# A nanobody against a phage baseplate plug protein

A tyrosine on a strand of the target, with an isoleucine two positions along, sits at the heart of this site, within reach of both CDR1 and CDR3 of the starting nanobody. The target is a phage baseplate plug family protein from Enterobacterales, possibly a single domain of it, and the binder is a 120-residue VHH. Every structure and outcome described here comes from computational prediction, with nothing measured.

Target sequence: MTSSVSRLPLTTENQEFDSSISGVTYKFRLLWRGEFWTLDMMDSSGDAIINGIPLVTGVDLLGQYAHLSLGFSLYVINSTGDDDPTDTTLGVTSNLYIVTE

Starting nanobody: DVQLVESGGGLVQPGGSLRLSCAASGDVFGIRIMGWYRQAPGKQRELVATITNGGTIKYADSVKGRFTISRDNAKNTVYLQMNSLRPEDTAVYYCNALYLDDDLDLSSYWGQGTLVTVSS

Predicted complex (target, then binder):
């Protein structure tokens, strides 16, 4: 049993981009809120699926949204510990990963 | 490469308890998260619990208060203590490890699974 894993190429600035996951295009928006990052996930038309997901390390960010049957998980992994990403570490030591089963 | 071996599954009556173990071997120093997933026949695999190297734990709502995940770092083993078992907990339970390499590439490894059957 194997998984497909990819790393989203994030930077330390507010950003918005498309990503195709299992043939479905999503729009992602990362916003720095002054002390933490949030993730917005939208469909290809720009309509919200989930807004305001806090980027916390070491848990499936979509774990409470299993009812949406999205078919993938999102994890933030910090290479140096369990600290959450900051405006200097996102895309550097703290990276966002898509895990597709 | 990481190898995961689960054990501890079996047949138990409702209200009973089981303890699952998952021993990791091989290149274990890059493991950042270990956890348990389960899959009942005809259903999608679902998260049960995860634990990070730093001790951050997450449970699925359906098991919170009944299941406890723990880790023995010296043995590279995670445990799932399952109490107050219900028939809906019947599934194959899979161990998972998320491994981060020096290039910050993440890999996901799975064990072969251990069957838990809860029935009277």
């Amino acid at each position: 049993m194997t998984s497909s894993v990819s790393r989203l190429p994030l930077t330390t600035e507010n950003q918005e981009f498309d990503s195709s996951i299992s043939g479905v295009t999503y729009k992602f928006r990362l916003l720095w809120r002054g002390e933490f990052w949030t993730l917005d996930m939208m469909d290809s038309s720009g309509d919200a699926i989930i807004n305001g997901i806090p980027l916390v390390t070491g848990v499936d960010l979509l774990g409470q949204y299993a009812h949406l049957s999205l078919g993938f998980s999102l994890y933030v992994i910090n290479s140096t510990g369990d600290d959450d990403p900051t405006d200097t570490t996102l895309g550097v030591t703290s990276n966002l990963y898509i895990v597709t089963e | 490469d990481v190898q995961l071996v689960e054990s501890g599954g079996g047949l138990v009556q409702p209200g009973g308890s089981l303890r699952l173990s998952c021993a990791a071997s091989g290149d274990v120093f890059g493991i950042r998260i270990m956890g348990w997933y389960r899959q009942a026949p005809g259903k999608q695999r679902e998260l049960v619990a995860t634990i990070t190297n730093g001790g951050t734990i997450k449970y699925a709502d359906s098991v919170k208060g009944r299941f406890t995940i723990s880790r023995d770092n010296a043995k590279n083993t995670v445990y799932l203590q399952m109490n107050s078992l219900r028939p809906e907990d019947t599934a194959v339970y899979y161990c998972n490890a998320l491994y981060l390499d020096d290039d910050l590439d993440l890999s996901s490894y799975w064990g072969q699974g251990t069957l838990v059957t809860v029935s009277s």

Numbering runs sequentially along each chain, without an antibody scheme. The target's strands present V5, R7, Y75, I77, Y97 and V99, and its loops add M1, S3, G58, V59, S79, D82 and E101. Below, target residues are marked as such, and all others belong to the binder. Each design is compared with the template, the best design up to that point, which is initially the starting nanobody.

## CDR3 and the CDR2 turn

Design 1 makes two CDR3 mutations, L104F and S108I, and is inferior by the score. F104 keeps the leucine's backbone hydrogen bonds to target R7 and Y97 and adds packing against target S79. The serine at 108 only grazes target S3 and V5, whereas isoleucine rests on target V5 and V99. Both changes look chemically reasonable, and the contacts do not explain the decline.

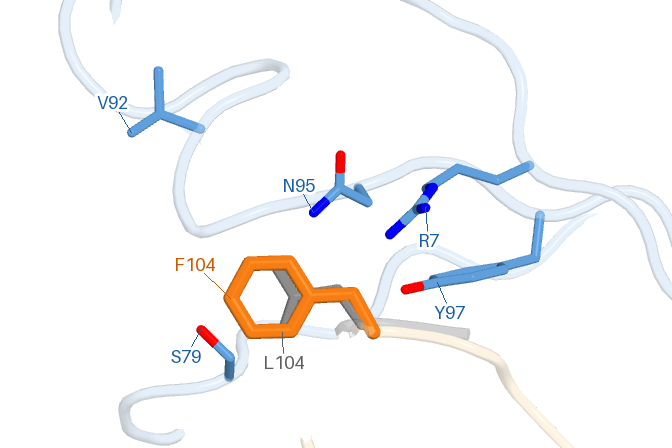
L104F near target R7, S79 and Y97, with the old side chain in gray, the new one in orange and target residues in blue. Here and below, any dashes link polar atoms that lie close in one sampled model; only those that persist from model to model count as bonds in the text.

Design 2 combines G54L in CDR2 with L98S in CDR3 and proves far inferior. No reliable binding pose emerges. In the template, G54 lies at the edge of target D82 and L98 leans on target Y75. Leucine may strain a turn built on glycine, and serine offers little nonpolar surface to a tyrosine ring, so either could be responsible.

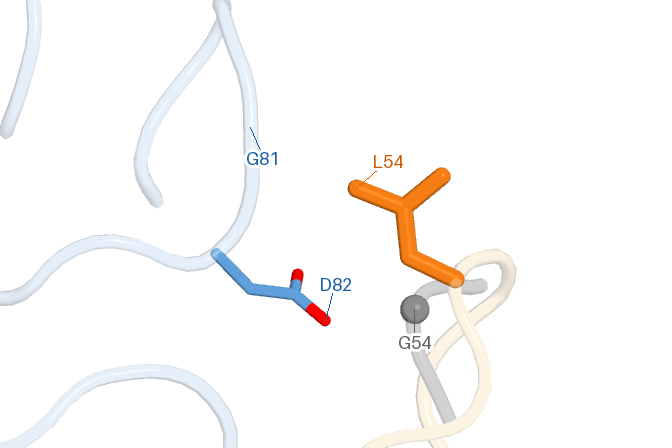
G54L beside target G81 and D82.

Design 3 carries T56S alone, in CDR2, and the score rates it inferior. Serine still hydrogen bonds to target D82, and R32 even gains contacts at target N78 and S79. The contacts give no clear cause, though threonine's methyl group may help hold the hydroxyl in position.

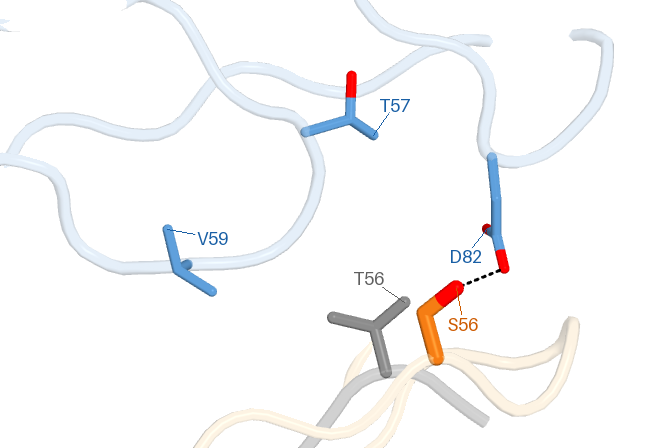
T56S with target T57, V59 and D82.

## CDR1 and CDR3 across the target's strands

Design 4 pairs R32Y in CDR1 with L106I in CDR3. By the score it is far inferior. Y32 keeps the arginine's packing on target I77, adds target N78, and hydrogen bonds to the backbone of target N78 and G81. I106 touches the same target residues as leucine: V5, I77 and Y97. The loss of charge at 32 or the altered branching at 106 may matter, but the contacts reveal no defect.

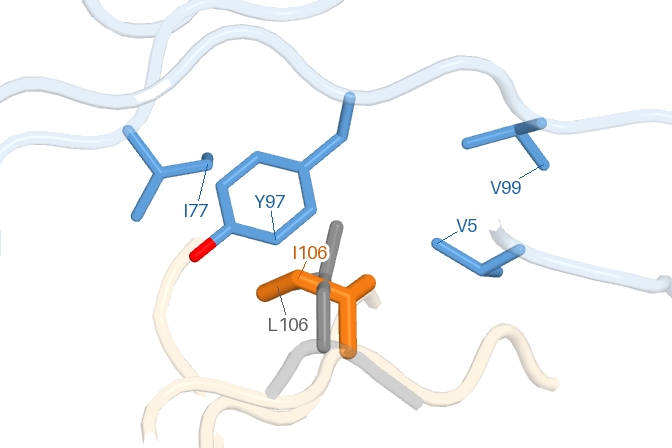
L106I among target V5, I77, Y97 and V99.

With I33L, T50K, L98Y and D103H, design 5 is inferior to the template. In CDR1, I33 spans target G58, Y75 and I77, while L33 keeps only Y75. K50 turns a marginal CDR2 position into a hydrogen bond with target Y75, Y98 extends its packing from target Y75 to V99, and H103 retains the backbone bond to target R7. Elsewhere, T52 leaves target G58, L100 leaves target I77, and W110 loses its bond to target S3. These scattered losses may outweigh the gains.

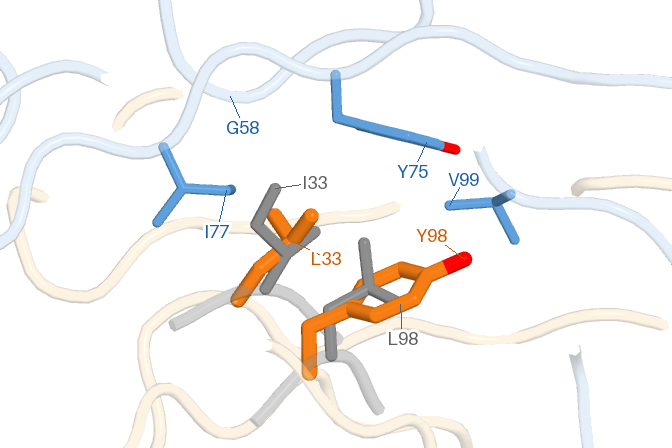
I33L and L98Y with target G58, Y75, I77 and V99.

Design 6 rewrites CDR3 with L100Y, L104I, L106G and S108A, and comes out far inferior. Y100 stays on target I77 but trades target S79 for Y97. I104 loses the backbone bonds to target R7 and Y97, and the salt bridge from D105 to target R7 disappears. G106 and A108 form backbone bonds with target V5 and S3, respectively, but glycine leaves nothing to cover target V5, I77 and Y97. The new bonds seem a poor exchange for that packing and the grip on target R7.

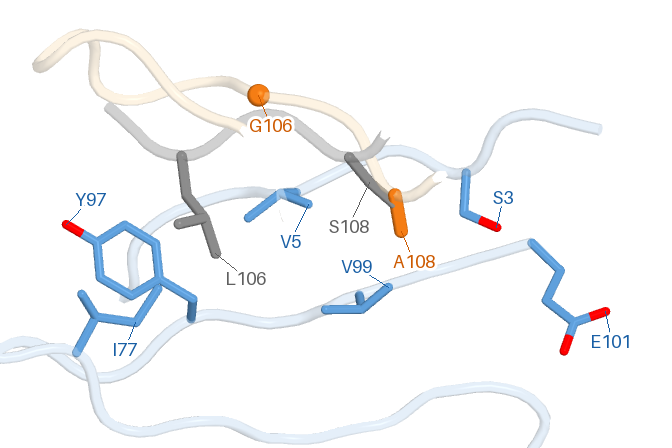
L106G and S108A near target S3, V5, I77 and Y97.

Design 7, with F29S, N53R, Y99R and L104D, is level with the template by the score and is not carried forward. Positions 29, 53 and 99 have no stable contact with the target before or after. D104 preserves the bonds to target R7 and Y97, which run through the main chain and so need no particular side chain. R32 picks up contacts at target N78 and S79 without evident benefit.

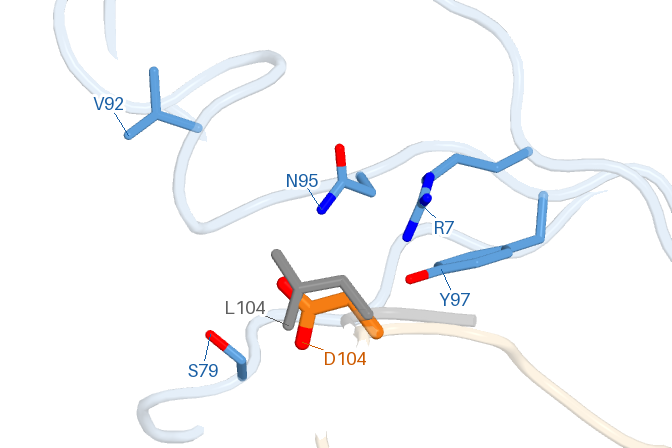
L104D beside target R7, N95 and Y97.

Design 8 has the single mutation I33F and is inferior. Phenylalanine keeps target G58 and Y75 but no longer packs against target I77, while R32 gains a bond to the backbone of target S79. A rigid ring probably fits this spot less well than a smaller aliphatic side chain.

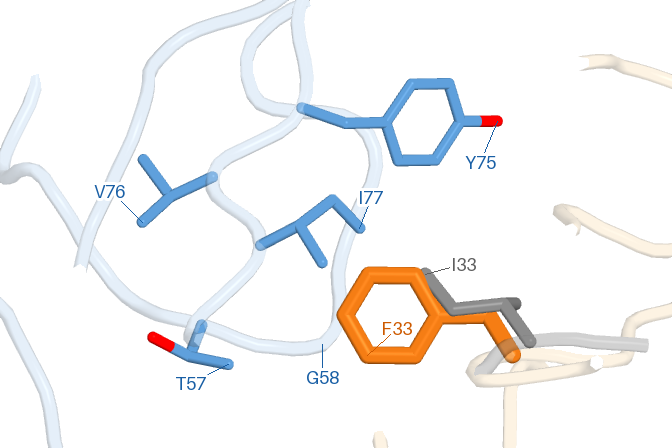
I33F with target G58, Y75 and I77.

Design 9 brings together I33L, G55L, T56L and L98S, and the score finds it far inferior. The prediction settles on no trustworthy pose, so new contacts cannot be read. The mutations alter the packing of I33, replace a glycine bordering target D82, remove the T56 hydroxyl that bonds to that aspartate, and shrink the side chain on target Y75. Both designs with L98S lack a reliable pose, which casts suspicion on it without isolating it.

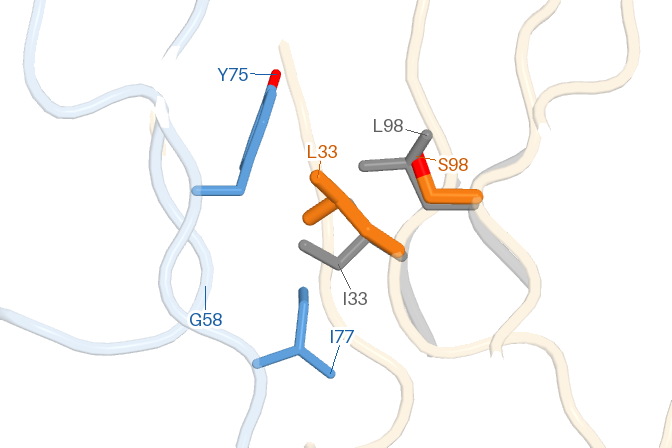
I33L and L98S, laid onto the template's pose, with target G58, Y75 and I77.

## The surface around target Y75 and V99

S108W is the only mutation in design 10, which is far inferior by the score. Where serine skims target S3 and V5, tryptophan reaches target Y75 and V99. Meanwhile T56 loses its bond to target D82, K58 leaves target V59, and W110 loses its bond to target S3. Losses so widely spaced suggest that the bulky indole disturbs how the whole nanobody sits.

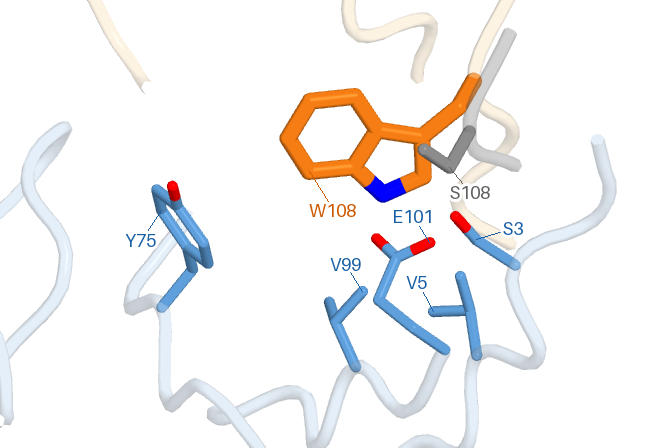
S108W among target S3, V5, Y75 and V99.

Design 11 introduces L98F and L104F. It is superior by the score and becomes the template. F98 keeps target Y75 and also reaches V99, plausibly because a broad nonpolar ring suits this aromatic and aliphatic surface. F104 again adds packing on target S79 while retaining its backbone bonds, and R32 gains a bond to the backbone of target S79. This comparison cannot divide the credit between the two rings.

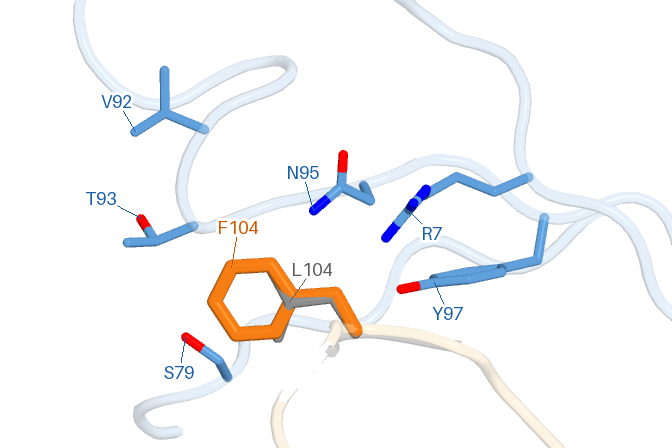
L104F with target R7, S79, N95 and Y97.

Design 12 adds S108I, and the score judges it superior, making it the new template. Isoleucine turns serine's glancing contact into packing on target S3, V5 and V99. F98 gives up target V99 and Y37 loses its hydrogen bond to target Y75, but a medium nonpolar side chain between the two target valines apparently more than compensates. This design differs from design 1 only by L98F, so F98 is what separates their outcomes.

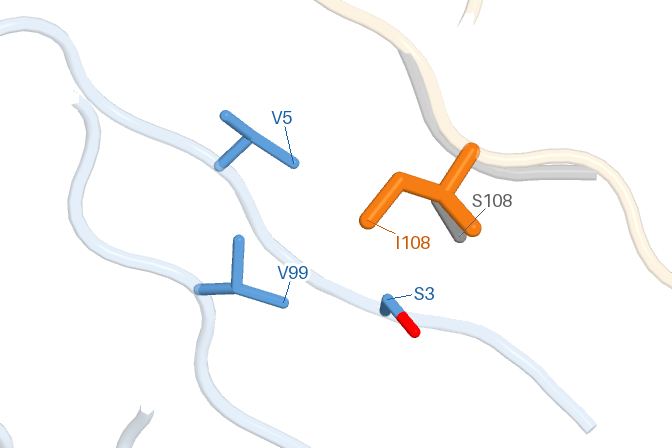
S108I against target S3, V5 and V99.

## Binder position 50 and the middle of CDR3

Design 13 carries T50S, G54L, F104V and L106R, and is far inferior. The pose shifts. S50 gains a bond to the backbone of target G58, and L54 packs on target G81 and D82. However, V104 has none of the phenylalanine's contacts, D103 loses its backbone bond to target R7, and L100 leaves target S79. R106 bonds to the backbone of target V5 and still touches target V5 and Y97, but drops target I77 and brings a positive charge close to target R7. Repulsion and a loosened CDR3 are likely contributors.

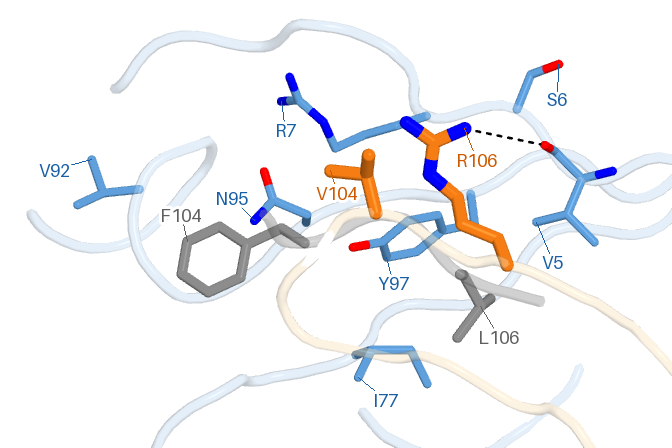
L106R and F104V near target V5, R7, I77 and Y97.

The mutations in design 14 are T50Y, L100H, D103E and F104Y, and the result is far inferior by the score. Y50 newly packs on target G58 and V59, and H100 keeps the leucine's partners, target I77 and S79. E103 loses the backbone bond to target R7. Y104 packs on target R7 and N95 in place of S79, keeping only the bond to target Y97. R32 and I33 both lose target I77, and I33 also loses target G58, so weakened contacts in both CDR1 and CDR3 may explain the drop.

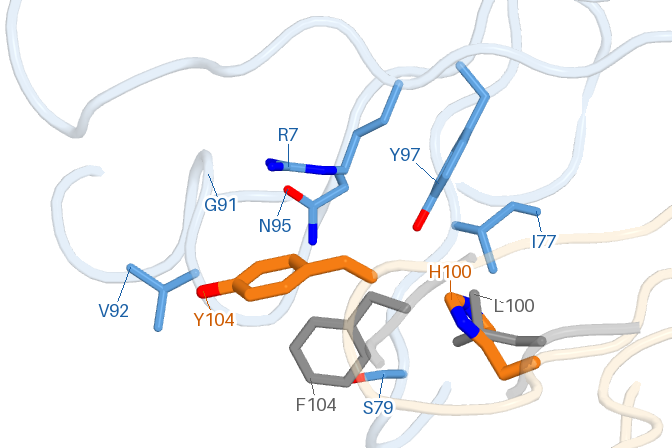
F104Y and L100H with target R7, I77, S79, N95 and Y97.

Design 15, with T50L and L100V, is far inferior to the template. T50 has no lasting contact, and L50 only brushes target G58 and V59. The shorter V100 holds target I77 but misses S79. Further along, I108 and W110 both lose target S3. These modest changes do not fully account for so large a decline.

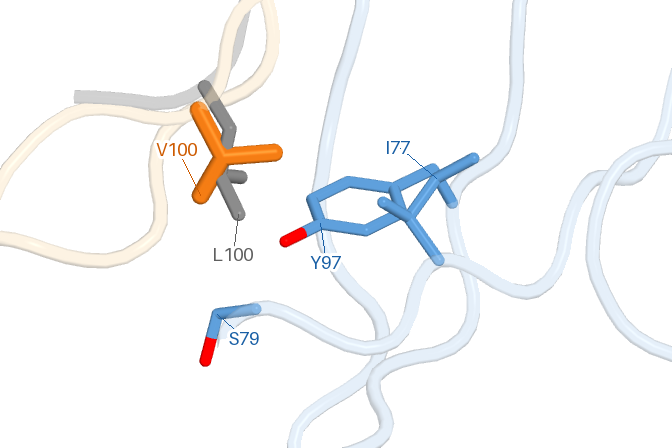
L100V beside target I77, S79 and Y97.

## CDR1 and CDR2 along the target's loops

Design 16 pairs R32H with T56S and is inferior by the score. Arginine packs on target I77 and bonds to the backbone of target N78, whereas the shorter histidine only rests on target S79. S56 keeps the bond to target D82 and also packs against it, but I33 loses target I77 and T52 loses target G58. T56S is already unfavorable alone in design 3, so histidine need not be the cause.

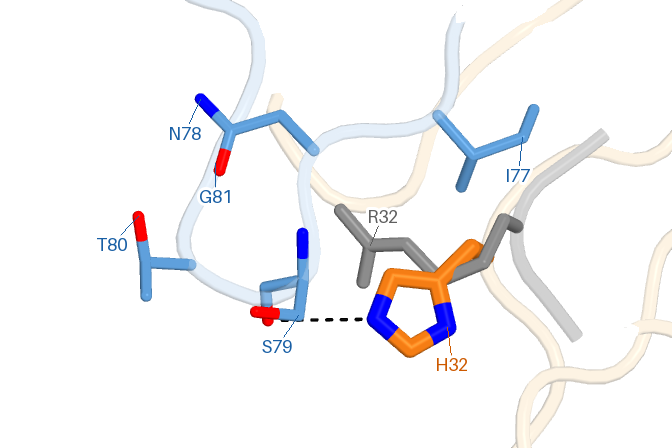
R32H near target I77, N78 and S79.

Design 17 makes one mutation, G55Y, and is about equal by the score, leaving the template unchanged. Like glycine, tyrosine hardly meets target D82. The ring probably points into solvent.

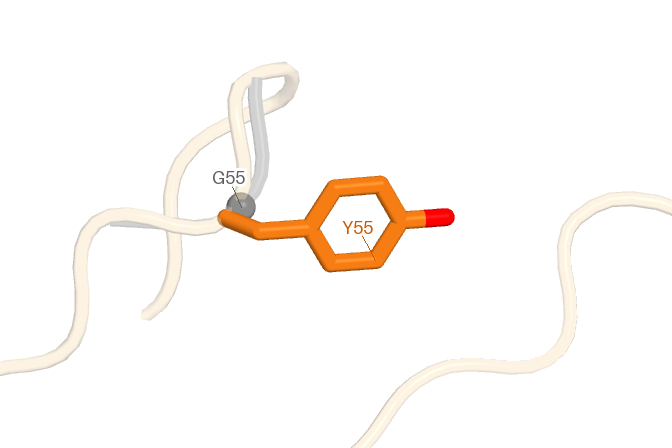
G55Y, with no target residue close enough to be drawn.

Design 18 combines R32K, I33L, T52S and G55N. The score rates it superior, and it becomes the template. K32 keeps a long, positive side chain on target I77, adds packing on target S79, and moves its hydrogen bond from the backbone of target N78 to that of S79. L33 retains only target G58. S52 leaves target G58 but keeps the bond to target D82, and N55 remains peripheral. L100 also loses target I77. Lysine may fit this loop edge better, but no mutation is isolated, and the contacts do not clearly explain the gain.

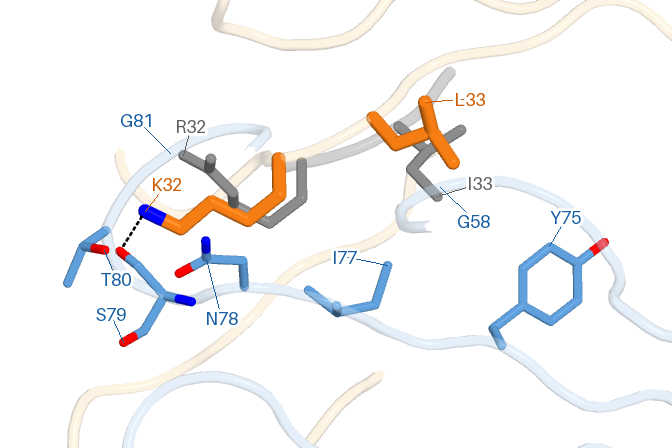
R32K and I33L with target G58, Y75, I77, N78 and S79.

## The resulting complex

Design 18 is the best overall. It is far superior to the starting nanobody by the score, and its interface is predicted with confidence. It carries R32K, I33L, T52S, G55N, L98F, L104F and S108I.

Final nanobody: DVQLVESGGGLVQPGGSLRLSCAASGDVFGIKLMGWYRQAPGKQRELVATISNGNTIKYADSVKGRFTISRDNAKNTVYLQMNSLRPEDTAVYYCNAFYLDDDFDLSIYWGQGTLVTVSS

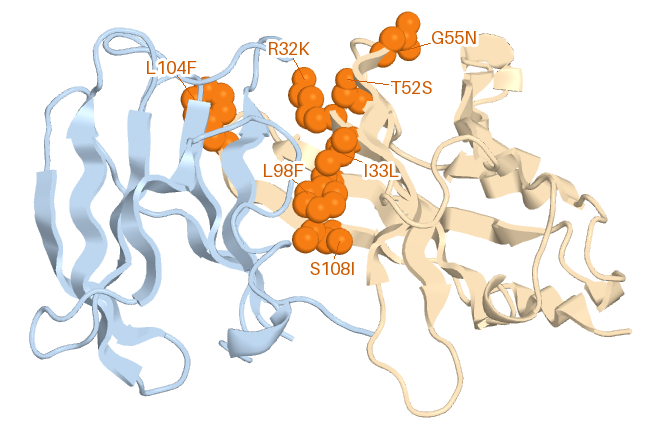
The whole final complex, with the target in pale blue, the binder in pale orange and the side chains that differ from the start as orange spheres.

## What this target wants from a binder

The predictions favor nonpolar CDR3 side chains across the target's strands: F98 on target Y75, L106 on target V5, I77 and Y97, and I108 on target S3, V5 and V99. The benefit of I108 appears with F98 present. L100 and F104 cover target S79, while the backbone at 103 and 104 holds target R7 and Y97. Every design that replaces L100 or L106 is far inferior, although each also has other mutations.

Around this core, the predictions favor a long, positive side chain at 32 and an aliphatic one at 33. They also favor hydroxyls at 52 and 56 facing target D82, with threonine preferred at 56. In the framework, R45, Y94 and W110 cover target M1, and R45 forms a salt bridge with target E101. These residues persist in the final interface but are never varied. Positions 29, 53, 55 and 99 appear tolerant.

The clearest things to avoid, according to the predictions, are tryptophan at 108, phenylalanine at 33 and serine at 56, each inferior as a single mutation. Evidence from combined mutations also argues against serine at 98, leucine at 54, replacing T50, and a positive charge at 106 beside target R7. Added contacts alone are a poor guide, since several designs gain them and still fall behind.